Design review of a minibinder against acylphosphatase

Target, acylphosphatase: MYMRKRAHVLISGRVQGVWFRVNTKDRAQQLGVKGWVRNTPDGKVEALFEGEEEGVKQMIEWCREGPPLAKVSEVKVKWEEPENDFKGFSIRY

Starting binder, 63 residues: SLDDAVRLARESMGNGLRIMRDPSSSEEAKAIAARMYRLFARKEKIYAPLNRPEHGLPPNADQ

Predicted complex (target, then binder):
Amino acid sequence: MYMRKRAHVLISGRVQGVWFRVNTKDRAQQLGVKGWVRNTPDGKVEALFEGEEEGVKQMIEWCREGPPLAKVSEVKVKWEEPENDFKGFSIRY
Amino acid sequence: SLDDAVRLARESMGNGLRIMRDPSSSEEAKAIAARMYRLFARKEKIYAPLNRPEHGLPPNADQ
């Protein structure tokens, strides 16, 4: 059974200025995951992933590593009810 | 939007230059930064000519 999931993710560490958002978008597109990613004013990366459960879980696991120049110290995940209201994956400001 | 795409490209190029110019960056970090700089320089070259000021004002600088 294929379940749709929605995860709100907050990523801490040395995660800004290292192309985290760009790599997140590329990976989400490869996995068919929709939503968005942005840099926060306090130095974190925030994302919302919505799609099939396996794709969303893979996105979260990728975030624990991040792109090559990132040093991820924590990934907080809050699961939410899927709303299926995204058409693609975007970078927000 | 084209404004967002140009802003992202220019921000990405700036981050690339910062890493390449930082004496503490490893050779691997500099190689990655150079590759990302080239990628976003190509994107900026494509998108910036298509981005027209809506009211004759210059585009906002990315902060």
């Amino acid at each position: 059974m294929y379940m749709r999931k929605r995860a709100h993710v907050l990523i801490s560490g040395r995660v800004q200025g290292v192309w985290f958002r760009v790599n997140t978008k590329d990976r989400a597109q490869q996995l068919g995951v929709k939503g968005w990613v942005r840099n926060t004013p306090d130095g974190k990366v925030e994302a919302l992933f919505e799609g099939e459960e396996e794709g969303v879980k893979q996105m979260i696991e990728w975030c624990r590593e991040g792109p090559p120049l990132a040093k991820v110290s924590e990934v907080k995940v809050k699961w939410e009810e899927p709303e299926n209201d995204f058409k693609g994956f975007s970078i927000r400001y | 939007s084209l404004d967002d795409a140009v802003r992202l490209a220019r921000e990405s190029m700036g981050n690339g230059l910062r890493i390449m110019r930082d004496p503490s960056s490893s050779e691997e970090a500099k190689a990655i930064a150079a590759r990302m700089y080239r990628l976003f320089a190509r994107k900026e070259k494509i998108y910036a000519p298509l981005n027209r000021p809506e009211h004759g004002l210059p585009p906002n600088a990315d902060q």

The site centres on a target loop carrying G17 and W19 and the adjoining helix, which carries R21 and V22. Two more loop patches on the target flank it, P68 with L69 and I91 with Y93. Every structure and every verdict on binding here comes from computation, not from experiment.

The starting binder covers this surface with two helices. On its first helix, D4 and R7 lie against target Y93, while L8 meets target V22 and I91 and has a backbone hydrogen bond with Y93. Binder E11 forms a salt bridge with target R21, binder N15 rests on target G17 and W19, and binder R18 hydrogen bonds to the backbone of that glycine. Binder I19 also leans on target W19. On the binder's second helix, A29 and I32 cover the target's P68 and L69 patch, M36 meets target W19, and F40 meets target V22.

Each step makes one or more mutations in the current lead, the best binder so far, and is judged against it.

1. L8Y/A29L is predicted to be very harmful. Binder L8 fits against target V22 and I91, and binder A29 against target L69, but with both enlarged the binder can no longer be placed on the target with confidence. Either the tyrosine ring or the leucine may crowd a spot that suits a smaller nonpolar group, though their effects cannot be separated. The starting design remains the current lead.

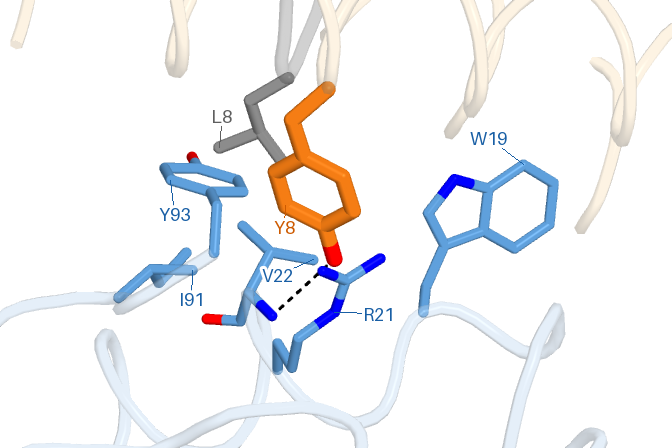
Binder mutation L8Y near target W19, R21, V22, I91 and Y93, with the old side chain in gray, the new one in orange and the target residues in blue. In every panel, a dashed line is a polar contact in that particular model; a bond that most other predictions lack is treated as absent in the text.

2. S12Y/G16M/A33W is expected to reduce affinity sharply. All three original binder residues are small and only graze target W19, with S12 also brushing target V22. The bulky replacements leave no reliable model of the complex. The small residues probably make room for the target's tryptophan, so a light contact need not mean there is space to fill. None of the mutations is kept.

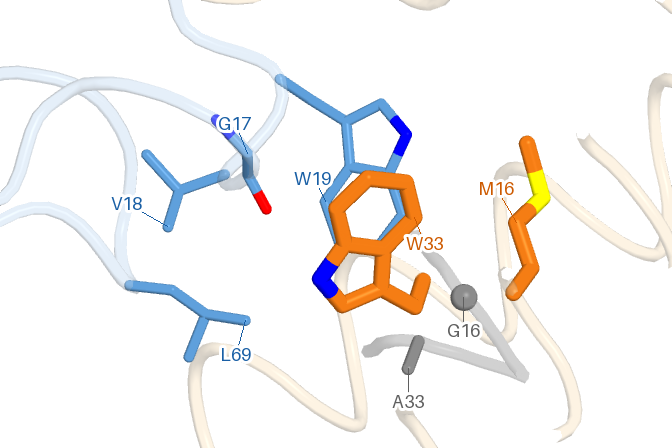
A33W and G16M near target G17, V18, W19 and L69, with the variant overlaid on the earlier design's pose.

3. R7H/E28R/L39K is predicted to be helpful. Binder L39 has no lasting contact with the target, whereas K39 forms a salt bridge with target D26. Binder R28 comes just within reach of target P68, and H7 loses the contact that R7 makes with target Y93. Elsewhere, binder S12 gains a backbone hydrogen bond with target W19. The new charge pair is a plausible source of the gain, but no mutation is tested alone here. All three are carried forward in the current lead.

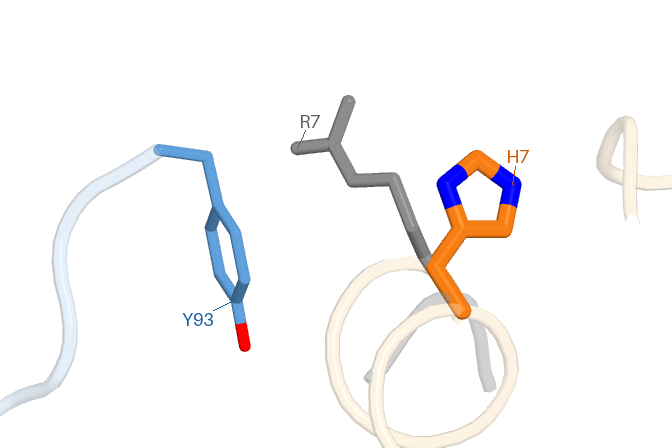
R7H on the binder, shown with target Y93.

4. With N15V/R18N, affinity is expected to fall. Binder V15 still rests on target G17 and W19, as the asparagine does, but N18 loses the arginine's hydrogen bond to the G17 backbone and makes no other regular contact. Asparagine is probably too short to span that gap. A branched, nonpolar residue at binder position 15 may carry its own cost, and the pair is dropped.

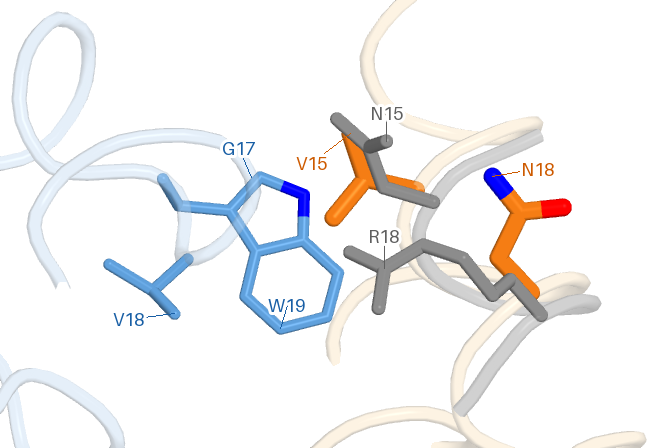
N15V and R18N beside target G17, V18 and W19.

5. D4A/E11N/A29F is predicted to do great harm, and the variant has no well-defined position on the target. In the current lead, binder D4 lies against target Y93, binder E11 pairs with target R21, and binder A29 lightly touches target L69. A neutral asparagine cannot keep the salt bridge, and phenylalanine may be too large beside L69. As in step 1, a larger residue at binder position 29 accompanies a large loss, but neither step isolates it. The current lead stands.

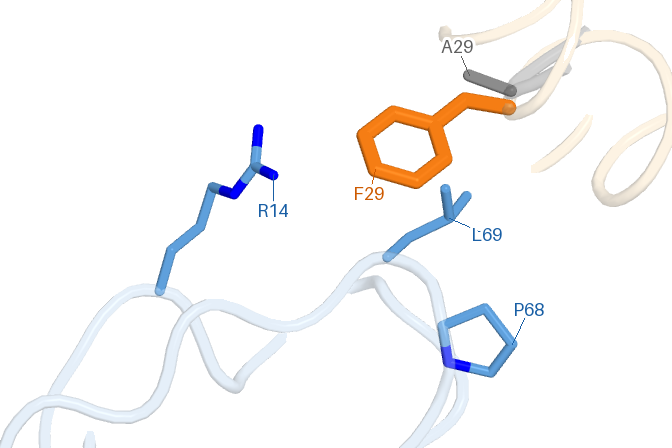
A29F near target R14, P68 and L69, with the variant superimposed on the earlier design's pose.

6. L8Q alone is expected to reduce affinity. The binder's leucine sits against target V22, while the glutamine only skims target I91, and the backbone hydrogen bond between binder S12 and target W19 disappears too. A polar amide seems a poor partner for these aliphatic side chains, and the poorer fit may loosen the next turn of the helix. L8 stays.

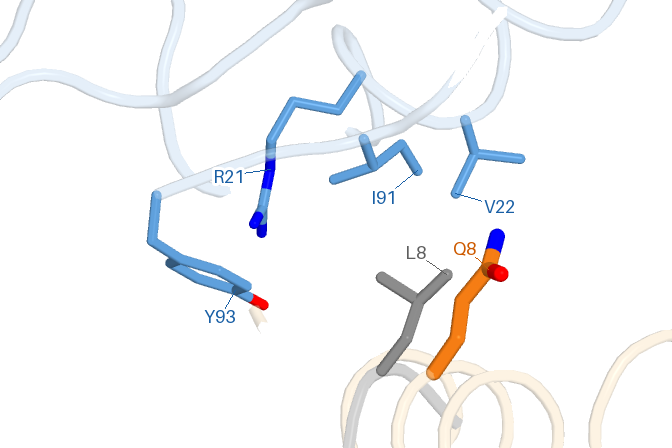
L8Q among target R21, V22, I91 and Y93.

7. A33I is predicted to be severely harmful. Binder A33 makes only glancing contact with target W19, yet isoleucine here is enough to leave the docking uncertain. The likely reason is that the second helix passes too close to the tryptophan to admit a larger, branched side chain. This agrees with step 2, where the same position is enlarged along with two others. The alanine is retained.

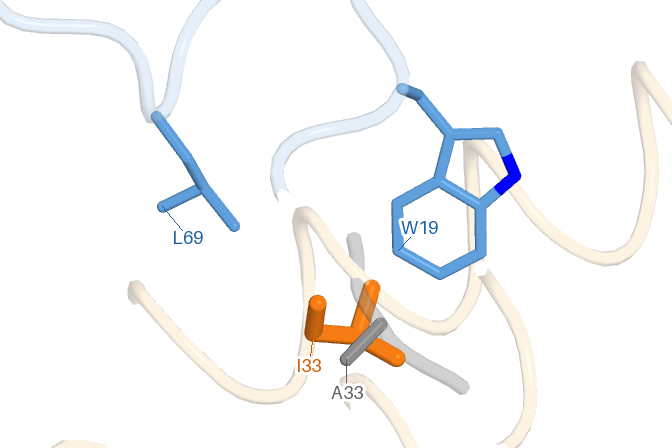
A33I next to target W19 and L69.

8. M36L is expected to reduce affinity greatly. Binder M36 lies against target W19, and with leucine in its place no dependable binding arrangement emerges. Both residues are hydrophobic and similar in size, which points to shape: an unbranched methionine can extend along an indole ring, whereas the shorter, forked leucine may not fit against it. The current lead keeps M36.

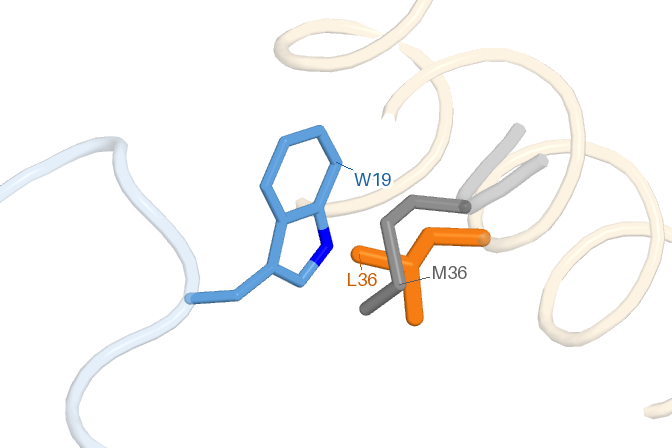
M36L beside target W19.

9. N15D is expected to enhance affinity. Binder D15 touches target G17 and W19 just as N15 does, so the contacts do not explain the gain. Aspartate keeps nearly the same shape and adds a negative charge, which might help position binder R18 one turn away or suit a site that includes target R21. Both ideas are conjecture. D15 joins the current lead.

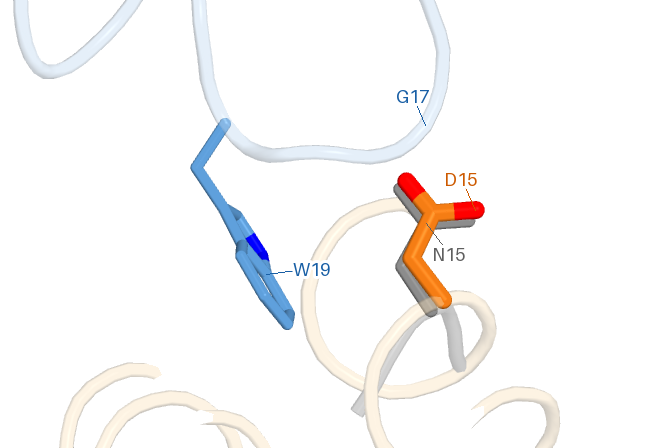
N15D alongside target G17 and W19.

10. K45A is predicted to be harmless, with no clear benefit. Neither lysine nor alanine at this position on the binder's second helix keeps contact with the target, which is consistent with a neutral result. The mutation is not adopted.

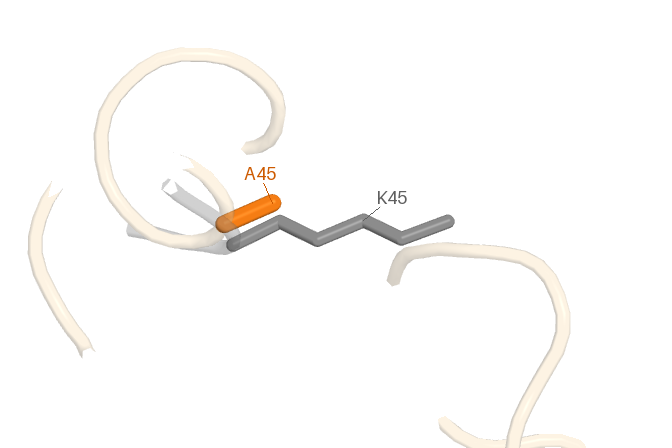
K45A on the binder, with no target residue near enough to be drawn.

11. For D4F/I19F/F40L, the prediction is a steep reduction in affinity. In the current lead, binder D4 touches target Y93 and has a backbone hydrogen bond with it, binder I19 spans target W19 and L69, and binder F40 covers target V22. The variant gives no trustworthy complex to compare. A ring at binder position 19 could crowd the tryptophan, and leucine at 40 could fall short of the valine, but the blame cannot be assigned. All three are discarded.

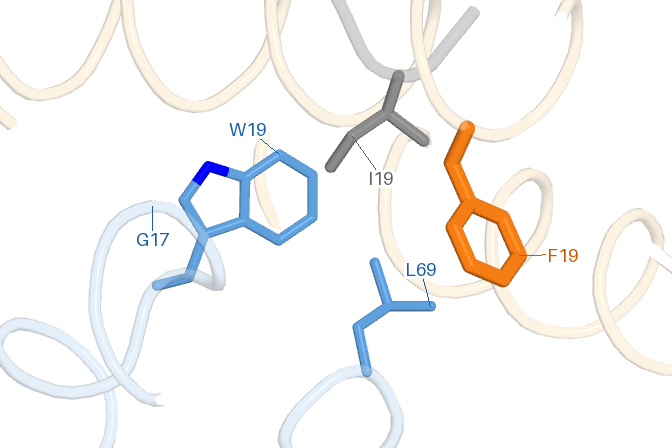
Binder I19F near target G17, W19 and L69.

12. D4V/N51Q is predicted to be helpful. Binder V4 stays against target Y93, though without the backbone hydrogen bond seen with D4. Binder E11 gains a hydrogen bond to that tyrosine, and the salt bridge from binder K39 to target D26, which is not consistently present after step 9, returns. Binder position 51 lies in a loop and engages the target in neither form. Valine may offer the aromatic ring a better nonpolar surface, but it is not tested alone. Both mutations pass into the current lead.

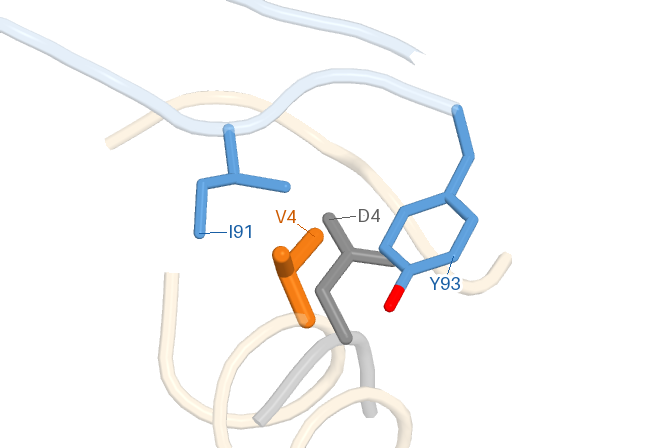
D4V beside target I91 and Y93.

13. K39H/N60V is expected to reduce affinity by a wide margin. Binder H39 loses the salt bridge with target D26 and finds no other partner, while binder loop position 60 has no regular target contact before or after. Histidine is shorter than lysine and mostly uncharged at neutral pH, so the lost charge pair is a likely cause, in line with step 3. An indirect effect of N60V cannot be excluded, and neither mutation is kept.

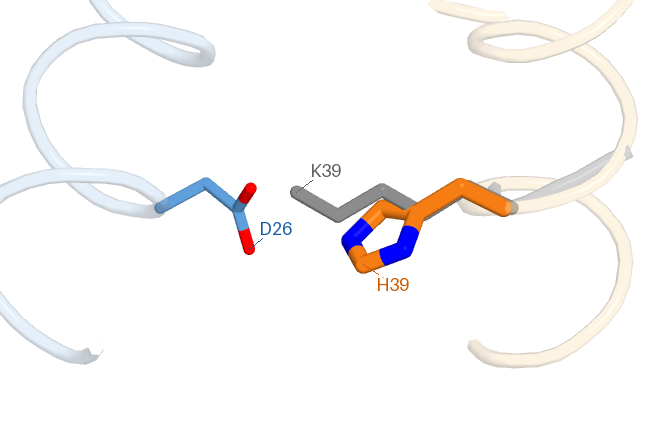
K39H and target D26, with the earlier binder overlaid on the new pose.

14. D15L/F40W is predicted to be strongly harmful. The mutated binder positions keep their partners, L15 on target G17 and W19 and W40 on target V22. The losses appear elsewhere: binder L8 leaves target V22, and binder R18 no longer bonds to the backbone of target G17. The larger ring may displace L8, and the leucine may disturb nearby R18, so a mutation has to be judged by its neighbours' contacts as well as its own. The current lead is unchanged.

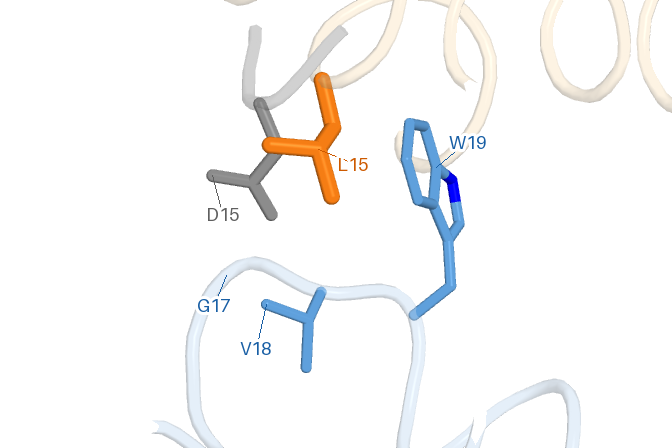
D15L near target G17, V18 and W19.

15. M36Y is expected to leave affinity about the same. Binder Y36 preserves the contact with target W19 and adds a hydrogen bond to target N23. That bond brings no clear gain, perhaps because both polar groups must give up water to form it. Taken with step 8, this suggests that the position needs reach and a good fit against the indole, which either methionine or a flat ring can supply. M36 stays in the current lead.

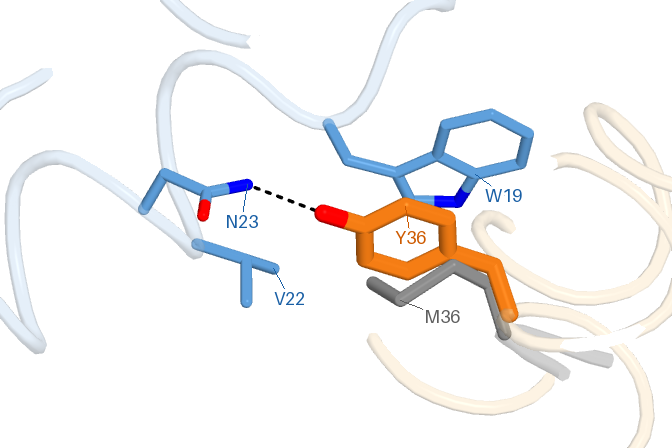
M36Y with target W19, V22 and N23.

16. R28F is predicted to be harmless but no real help. Binder R28 only brushes target P68, whereas F28 settles against both P68 and L69 of the target. The fuller contact does not account for the flat outcome, although a ring at the rim of the interface may remain too exposed to add much. The mutation is not carried forward.

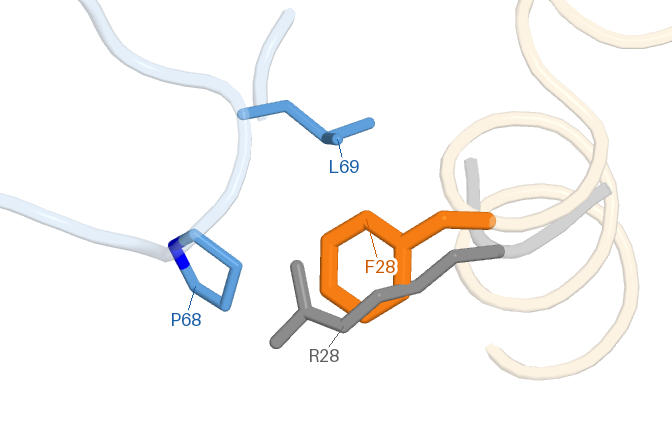
R28F beside target P68 and L69.

The best design overall is the one from step 12, which differs from the start by D4V/R7H/N15D/E28R/L39K/N51Q. Together these mutations are expected to enhance affinity greatly. The interface is modelled with confidence, and in it binder H7 also lies against target Y93.

Final binder: SLDVAVHLARESMGDGLRIMRDPSSSERAKAIAARMYRKFARKEKIYAPLQRPEHGLPPNADQ

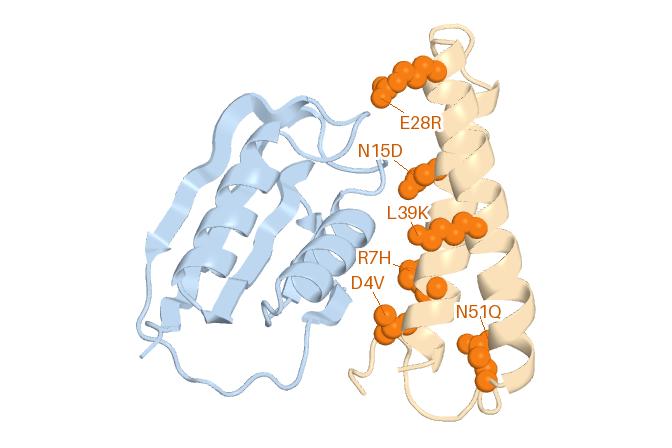
The whole final complex, with the target in pale blue, the binder in pale orange and the side chains that differ from the start as orange spheres.

The predictions favor a binder that surrounds target W19 without crowding it. Binder I19 and M36 supply the nonpolar contact, with tyrosine an equal alternative at 36, while S12, G16 and A33 stay small. Next to target G17, aspartate is preferred to asparagine at binder position 15, and the long R18 reaches the target backbone. Binder L8 and F40 give target V22 hydrophobic cover, A29 and I32 cover the target's P68 and L69 patch, and V4 and H7 meet target Y93. The favored design also has complementary charges, binder E11 for target R21 and binder K39 for target D26.

The clearest things to avoid on the binder, each predicted to be harmful alone, are glutamine at 8, isoleucine at 33 and leucine at 36. Combined mutations argue less directly against added bulk at 8, 12, 16, 19 or 29, a nonpolar residue at 15, a shorter one at 18, leucine or tryptophan at 40, and loss of the charge at 11 or 39.